# Mutating a minibinder against a dirigent protein

The target, a dirigent protein from flowering plants: MSNPLNLTTTNFFFLIFTITILYVTYTIPRLQLQQPKQTNLVFYVHDYLTGHDMSAITVAGKSGTSSSILHFGTILAVDDPVTEGPSIESKEIGRAQGFYINSQLDGKGLHLVFSVIFTDGDFKGSTLEIQGADIFTMKEREYGIVSGTGYFRFVKGYGVMETEFMDIANLRAILKHNVTVKHY

The starting binder, 70 residues long: DDFTPEELLEKAKQIAEEYGLDYEEYKDFFSRMLPQYKSDTEEGRAQRKAFREFIIEFLVNEAESKRRKQ

Backbone model:
Amino acid sequence: MSNPLNLTTTNFFFLIFTITILYVTYTIPRLQLQQPKQTNLVFYVHDYLTGHDMSAITVAGKSGTSSSILHFGTILAVDDPVTEGPSIESKEIGRAQGFYINSQLDGKGLHLVFSVIFTDGDFKGSTLEIQGADIFTMKEREYGIVSGTGYFRFVKGYGVMETEFMDIANLRAILKHNVTVKHY
Amino acid sequence: DDFTPEELLEKAKQIAEEYGLDYEEYKDFFSRMLPQYKSDTEEGRAQRKAFREFIIEFLVNEAESKRRKQ
């Protein structure tokens, strides 16, 4: 007759070991597989090439005319205010910093390379890294979110830009950005 | 030098035709770029002048671009 205590003890450890293995192999990896959050943002970028509040300068190519943006090879460096509403007096929530270049031979488009750096609000201290085409003859121009930091670590997403306001003579524009991102 | 919005767009059409371009390709873009300053002020006149210069250079670039692609 087998020892009932030994069989009971062996079955108990086997059960605990099995439950532990099932817990570790099934549950812990699934707890680490988070569903990404979706975040929608609307903000306004103020690209001012003139005035006491100038935020952009031409660093290569043609400058100083209403048609400067049309020239293949024109490059602008920017440090543009980012606001919650279309007015410059709206709450500033960040800065758009980087450059854009007219790299289209027919002059009808720009390539954007900039960071949106959040300085206030829900995403303070985080960044979205933006790269994409701006075919500015289109009403809505879609671009990629290529990376992010802080709140936006591992981000994937896109943005749609449209011109909210254009002052051709003074080279001042307000660009509405509608950004959709998934991140963890 | 001072044009109504309709006159500005009609001028853009004439210039496009002079360069052998189809104005309908550009109409929506030019309409979105129309200056909002319509008053008889120095600023309003400057805006309308800048728009005309922009249109001319845009259309010249378009004509040259299409010629190179032939």

The binder's second and third helices lay against target loops bearing hydrophobic Leu70 and Phe136, polar His71 and Thr137, and charged Asp106 and Lys108. Nearby were the target's Met166, Asp167 and Ile168. All structures and outcomes here are unverified predictions from a structural model, not measurements.

Each design mutated the best binder so far, and mutations were carried forward only where stated.

## 1. A46K, Q47N and E62Q

On helix 3, Ala46 grazed the target's Ala169, Gln47 hydrogen-bonded to its Asp167, and Glu62 paired with its Lys108 near acidic Asp106. Versus the starting binder, this design was predicted to bind better, and all three mutations were kept.

Lys46 hydrogen-bonded to the target's Asn170, Asn47 made only light contact, and Gln62 bonded to the Asp106 backbone. Relieving repulsion from Asp106 may have helped, though no mutation was isolated.

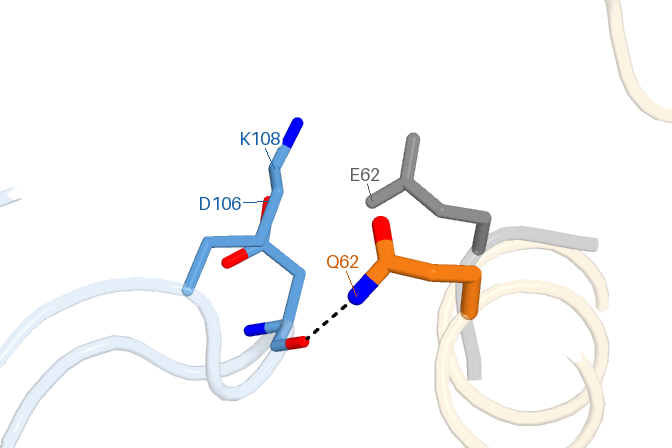
E62Q beside the target's Asp106 and Lys108, with the old side chain gray, the new one orange and target residues blue. In every panel, a dashed line is a polar contact in that particular model; the text counts only contacts that most of the models share.

## 2. S39P and V60G

Neither Ser39, in a loop, nor Val60, on helix 3, touched the target consistently. In silico, affinity improved over the best design so far, and both mutations were kept.

Neither new residue made steady contact. Proline can stiffen a loop, but the contacts did not explain the gain.

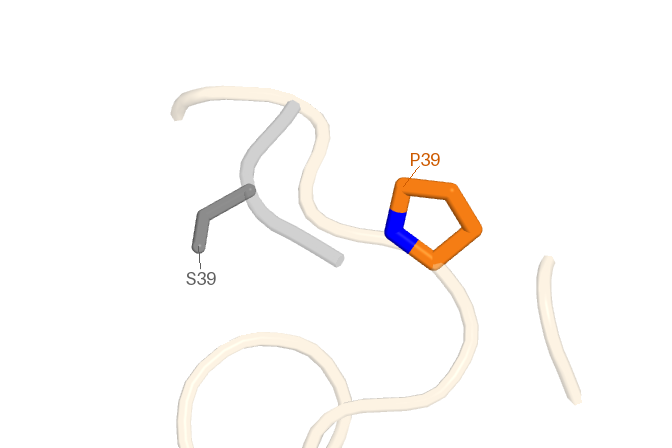
S39P, with the old binder laid onto the new pose and no target residue close enough to draw.

## 3. F29Y and F51H

Phe29, on helix 2, rested against the target's Phe136 and Thr137, while Phe51, on helix 3, brushed its Ile168. Upon mutation, the modelled complex formed less readily.

Tyr29 kept both contacts and His51 met Ile168, but the binder's Met33 lost the target's Met166. Added polarity may have suited these largely hydrophobic surroundings poorly.

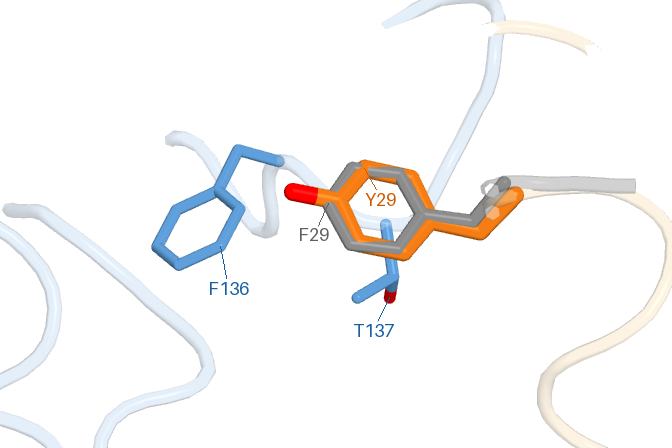
F29Y beside the target's Phe136 and Thr137.

## 4. F29M and M33L

Phe29 covered the target's Phe136 and Thr137, and Met33, a turn along, touched its Met166 and Ile168. These mutations were predicted to leave binding about as it was.

Met29 retained both partners, while Leu33 kept only Met166. Position 29 apparently did not need an aromatic ring.

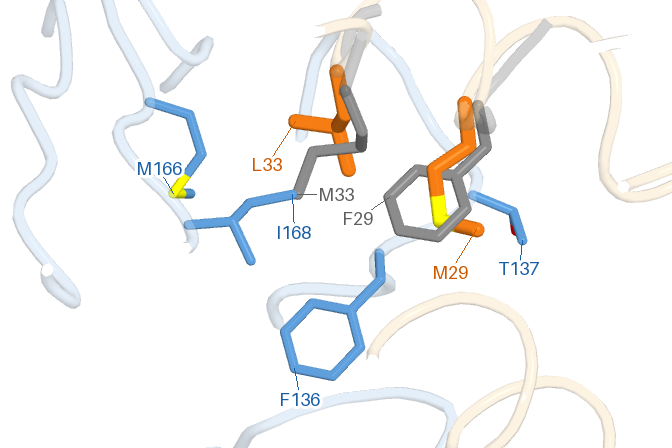
F29M and M33L with the target's Phe136, Thr137, Met166 and Ile168.

## 5. P35A and K69R

Pro35, in helix 2, and Lys69, on helix 3, had no stable target contacts. The expectation from the model was stronger binding, and both mutations were kept.

Arg69 skimmed the target's Leu105 and Asp106. The binder's Gln36 and Tyr37 now reached the target's Phe165, and Gln36 hydrogen-bonded to the Met166 backbone. Removing proline may have let the helix settle against this strand.

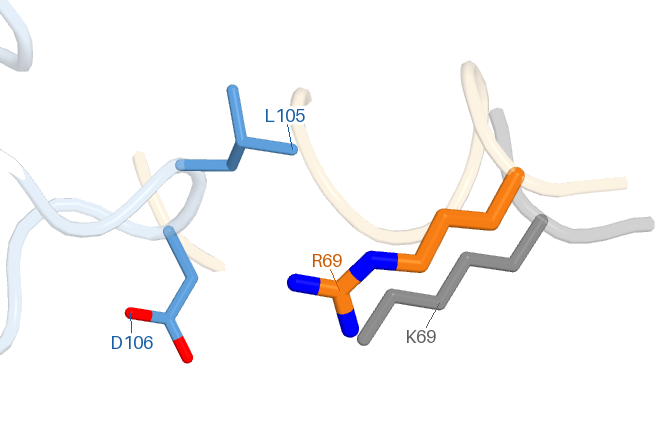
K69R near the target's Leu105 and Asp106.

## 6. R32A, E57A and N61D

Arg32 hydrogen-bonded to the target's Thr137 backbone, Glu57 to its Ser68 and His71, and Asn61 to its Leu70 backbone. Versus the best design so far, this one was predicted to bind far worse.

The binder shifted. Asp61 paired with the target's Lys62 and bonded to His71, but the original hydrogen bonds vanished. Losing several anchors together probably outweighed the new salt bridge.

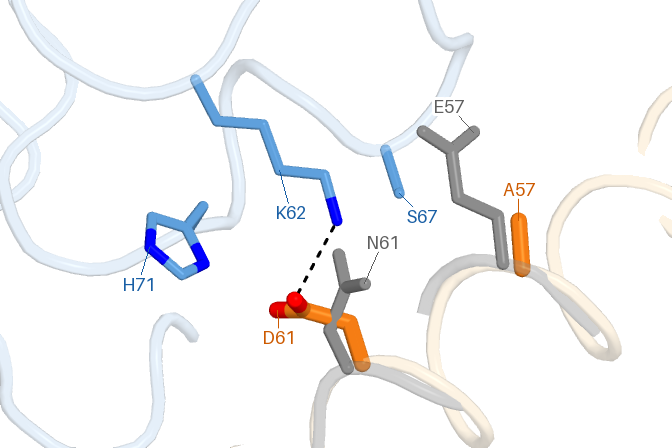
N61D and E57A near the target's Lys62, Ser67 and His71, with the old binder laid onto the new pose.

## 7. Y37V and N61M

Tyr37, in a loop, touched the target's Phe165 and bonded to its Met166 backbone, while Asn61 bonded to its Leu70 backbone. Computed affinity declined relative to the best design so far.

Val37 lost steady contact, and Met61 lay against the target's Leu70 and His71. Neither side chain can donate a hydrogen bond, a plausible cause.

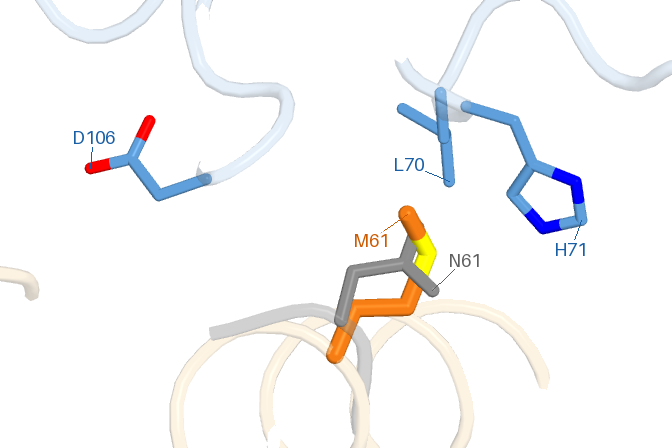
N61M beside the target's Leu70, His71 and Asp106.

## 8. E43Q and R69Y

On helix 3, Glu43 touched the target's Phe165 near like-charged Asp167, and Arg69 skimmed its Leu105 and Asp106. Upon mutation, the modelled complex formed about as readily.

Gln43 kept Phe165, and Tyr69 leaned on the target's Leu105. The repulsion removed was perhaps minor.

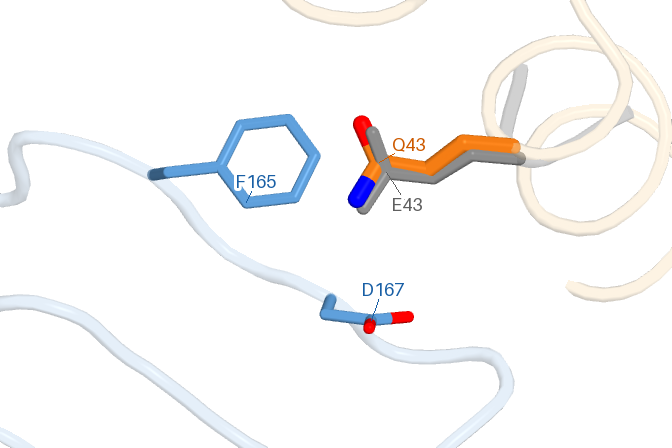
E43Q beside the target's Phe165 and Asp167.

## 9. F51H and F58R

Phe51 brushed the target's Ile168, and Phe58, also on helix 3, nestled against its Lys108, Phe136 and Thr137. These mutations were predicted to weaken binding greatly.

The model could not place the binder reliably. Arginine would put positive charge beside Lys108 and a hydrophobic patch, but F51H, also present in design 3, may have contributed.

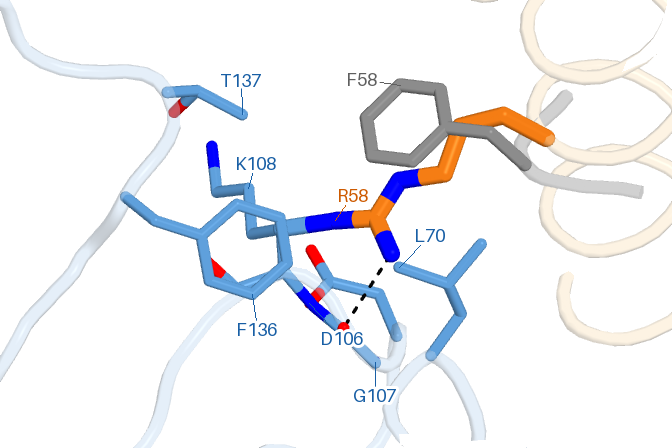
F58R with target residues including Leu70, Lys108, Phe136 and Thr137.

## 10. N47W and Q62H

Asn47 by now hydrogen-bonded to the target's Asp167 and its Ile168 and Ala169 backbone, while Gln62 bonded to its Asp106 backbone. Binding was expected to be much weaker.

Both replacements touched the target without those bonds, and the binder's Tyr37 lost its hold on the strand. Bulky tryptophan may have pried that region apart.

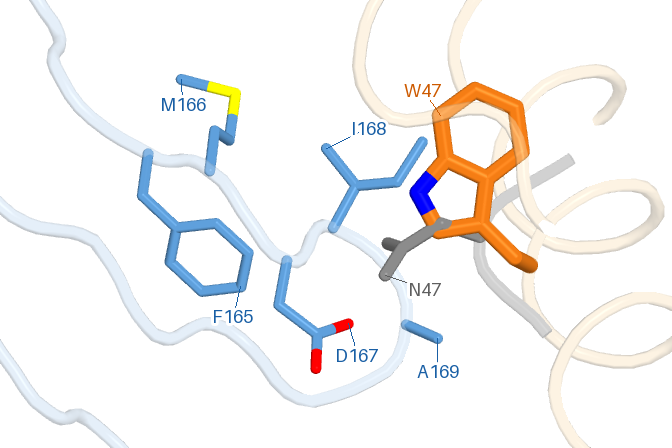
N47W beside target residues Phe165 through Ala169.

## 11. K46F and N61H

Lys46 now only grazed the target's Ala169, and Asn61 bonded to its Leu70 backbone. Versus the best design so far, this one was predicted to bind worse.

Phe46 rested on Ala169 and His61 on the target's His71. The Leu70 bond disappeared, as did the bond from the binder's Glu57 to His71. Ring contacts seemingly could not compensate.

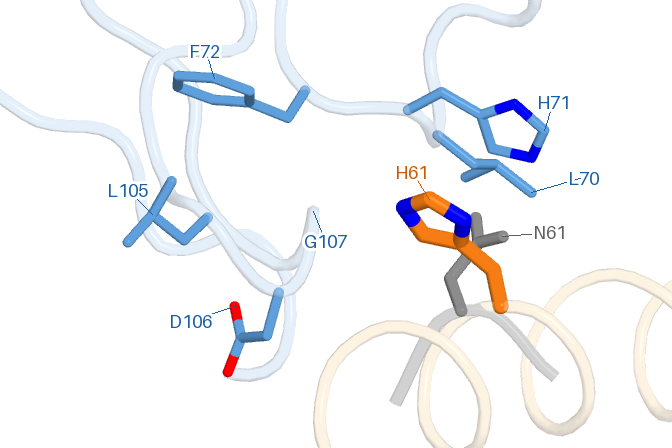
N61H among target residues including Leu70, His71 and Asp106.

## 12. E43A and F58L

Glu43 touched the target's Phe165, and Phe58 its Lys108, Phe136 and Thr137. In silico, affinity was on par with the best design so far.

Ala43 lost contact, and Leu58 met the target's Leu70 instead. Given the arginine in design 9, hydrophobicity probably mattered more at position 58 than a ring.

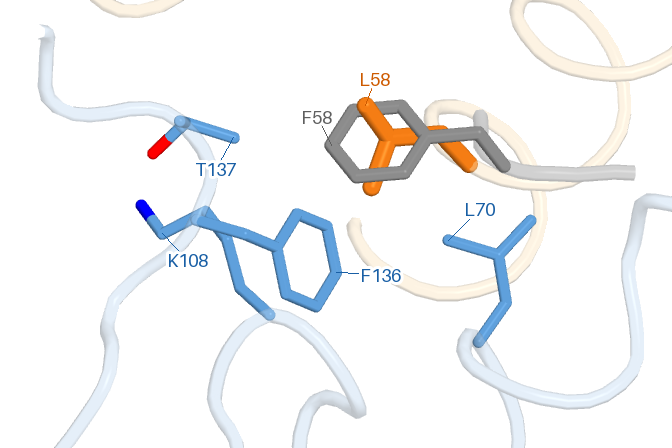
F58L with the target's Leu70, Lys108, Phe136 and Thr137.

## 13. R32W and E43A

Arg32 bonded to the target's Thr137 backbone and lay along its Lys139, while Glu43 touched its Phe165. Upon mutation, the modelled complex formed about as readily.

Ala43 again lost contact, and Trp32 reached the target's Thr163 and Met166. That packing may have replaced the hydrogen bond, as alanine could not.

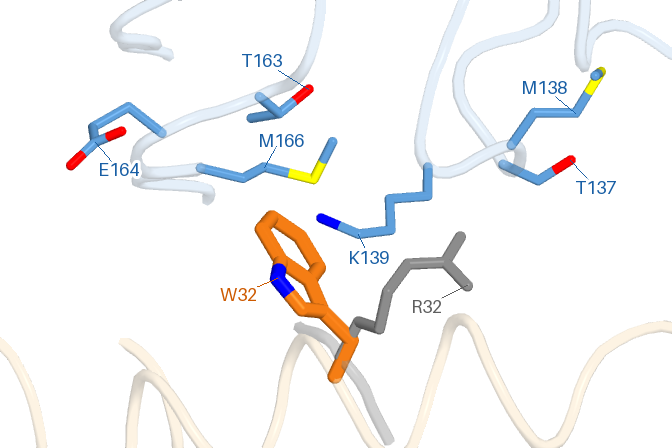
R32W among target residues including Thr137, Lys139, Thr163 and Met166.

## 14. Y37L, E57Y and N61L

Tyr37 bonded to the target's Met166 backbone, Glu57 to its Ser68 and His71, and Asn61 to its Leu70 backbone. These mutations were predicted to weaken binding.

Tyr57 kept a bond to His71, Leu61 touched Leu70 and His71, and Leu37 made only faint contact. The binder's Gln36 also lost the target's Phe165 and Met166. As in design 7, lost backbone bonds were a likely cost.

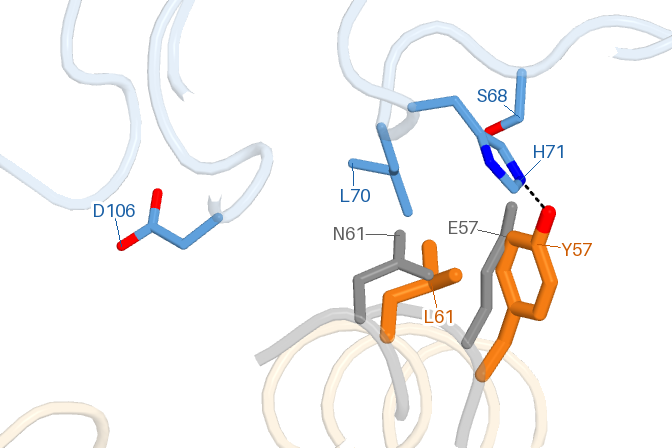
E57Y and N61L with the target's Ser68, Leu70, His71 and Asp106.

## 15. E25N and F29W

Glu25, on helix 2, formed a salt bridge with the target's Lys108, and Phe29 covered its Phe136 and Thr137. Binding was expected to stay roughly unchanged.

Asn25 lost contact, while Trp29 kept both partners and added the target's Met166. Either the salt bridge mattered little or the extra packing offset its loss.

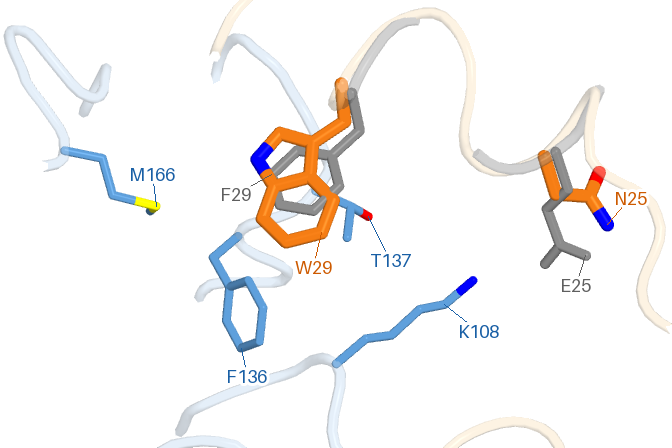
F29W and E25N with the target's Lys108, Phe136, Thr137 and Met166.

## 16. F29K and Q36D

Phe29 covered the target's Phe136 and Thr137, while Gln36 touched its Phe165 and bonded to its Met166 backbone. Versus the best design so far, this one was predicted to bind far worse.

No dependable binding arrangement emerged. Lysine would bring charge to a hydrophobic contact, and aspartate lacks glutamine's reach and hydrogen-bond donor. Either could have been responsible.

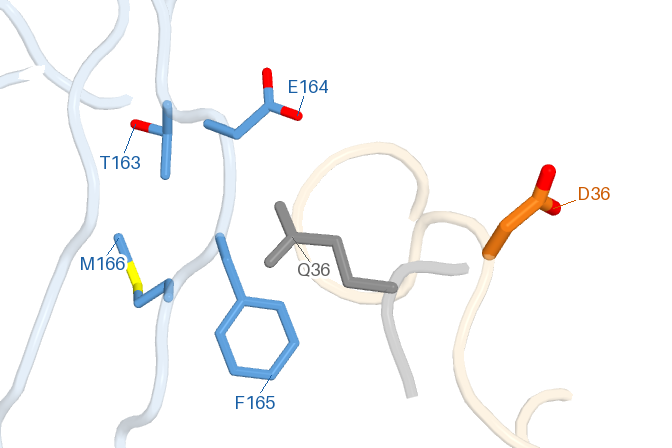
Q36D near target residues Thr163 through Met166, with the variant laid onto the earlier design's pose.

## What the target wanted

Design 5 was the overall best, carrying P35A, S39P, A46K, Q47N, V60G, E62Q and K69R. It was predicted to bind far better than the starting binder, with a confidently modelled interface.

Its sequence: DDFTPEELLEKAKQIAEEYGLDYEEYKDFFSRMLAQYKPDTEEGRKNRKAFREFIIEFLGNQAESKRRRQ

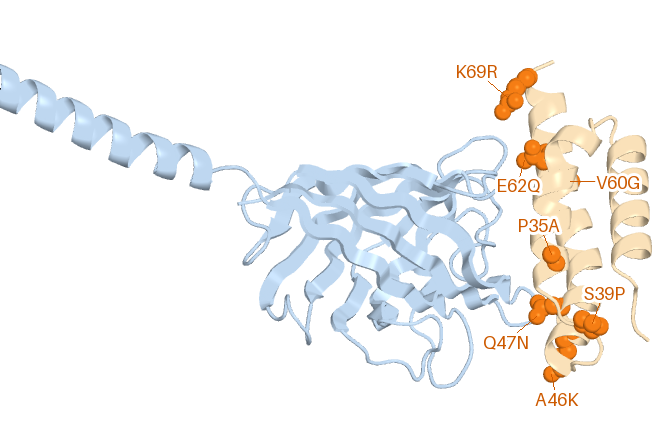
The final complex, with the target pale blue, the binder pale orange and mutated side chains as orange spheres.

The predictions favored hydrophobic binder residues at 29 and 58, facing the target's Phe136 and Thr137, and at 33 and 54, toward its Met166, Ile168 and Leu70. Methionine or tryptophan was tolerated at 29, and leucine at 33 or 58.

They also favored well-placed hydrogen-bonding side chains. The binder's Gln36, Tyr37 and Asn47 held the target's Phe165–Ala169 stretch, while Glu57, Asn61 and Gln62 held its loops. Every design replacing Asn61 fared worse, whereas position 43 was permissive.

Mutations always came in groups, so individual effects remain inferred. With that caution, the predictions argued against charge at 29 or 58, histidine at 51, bulk at 47, and trading the backbone hydrogen bonds at 37 and 61 for hydrophobic contact.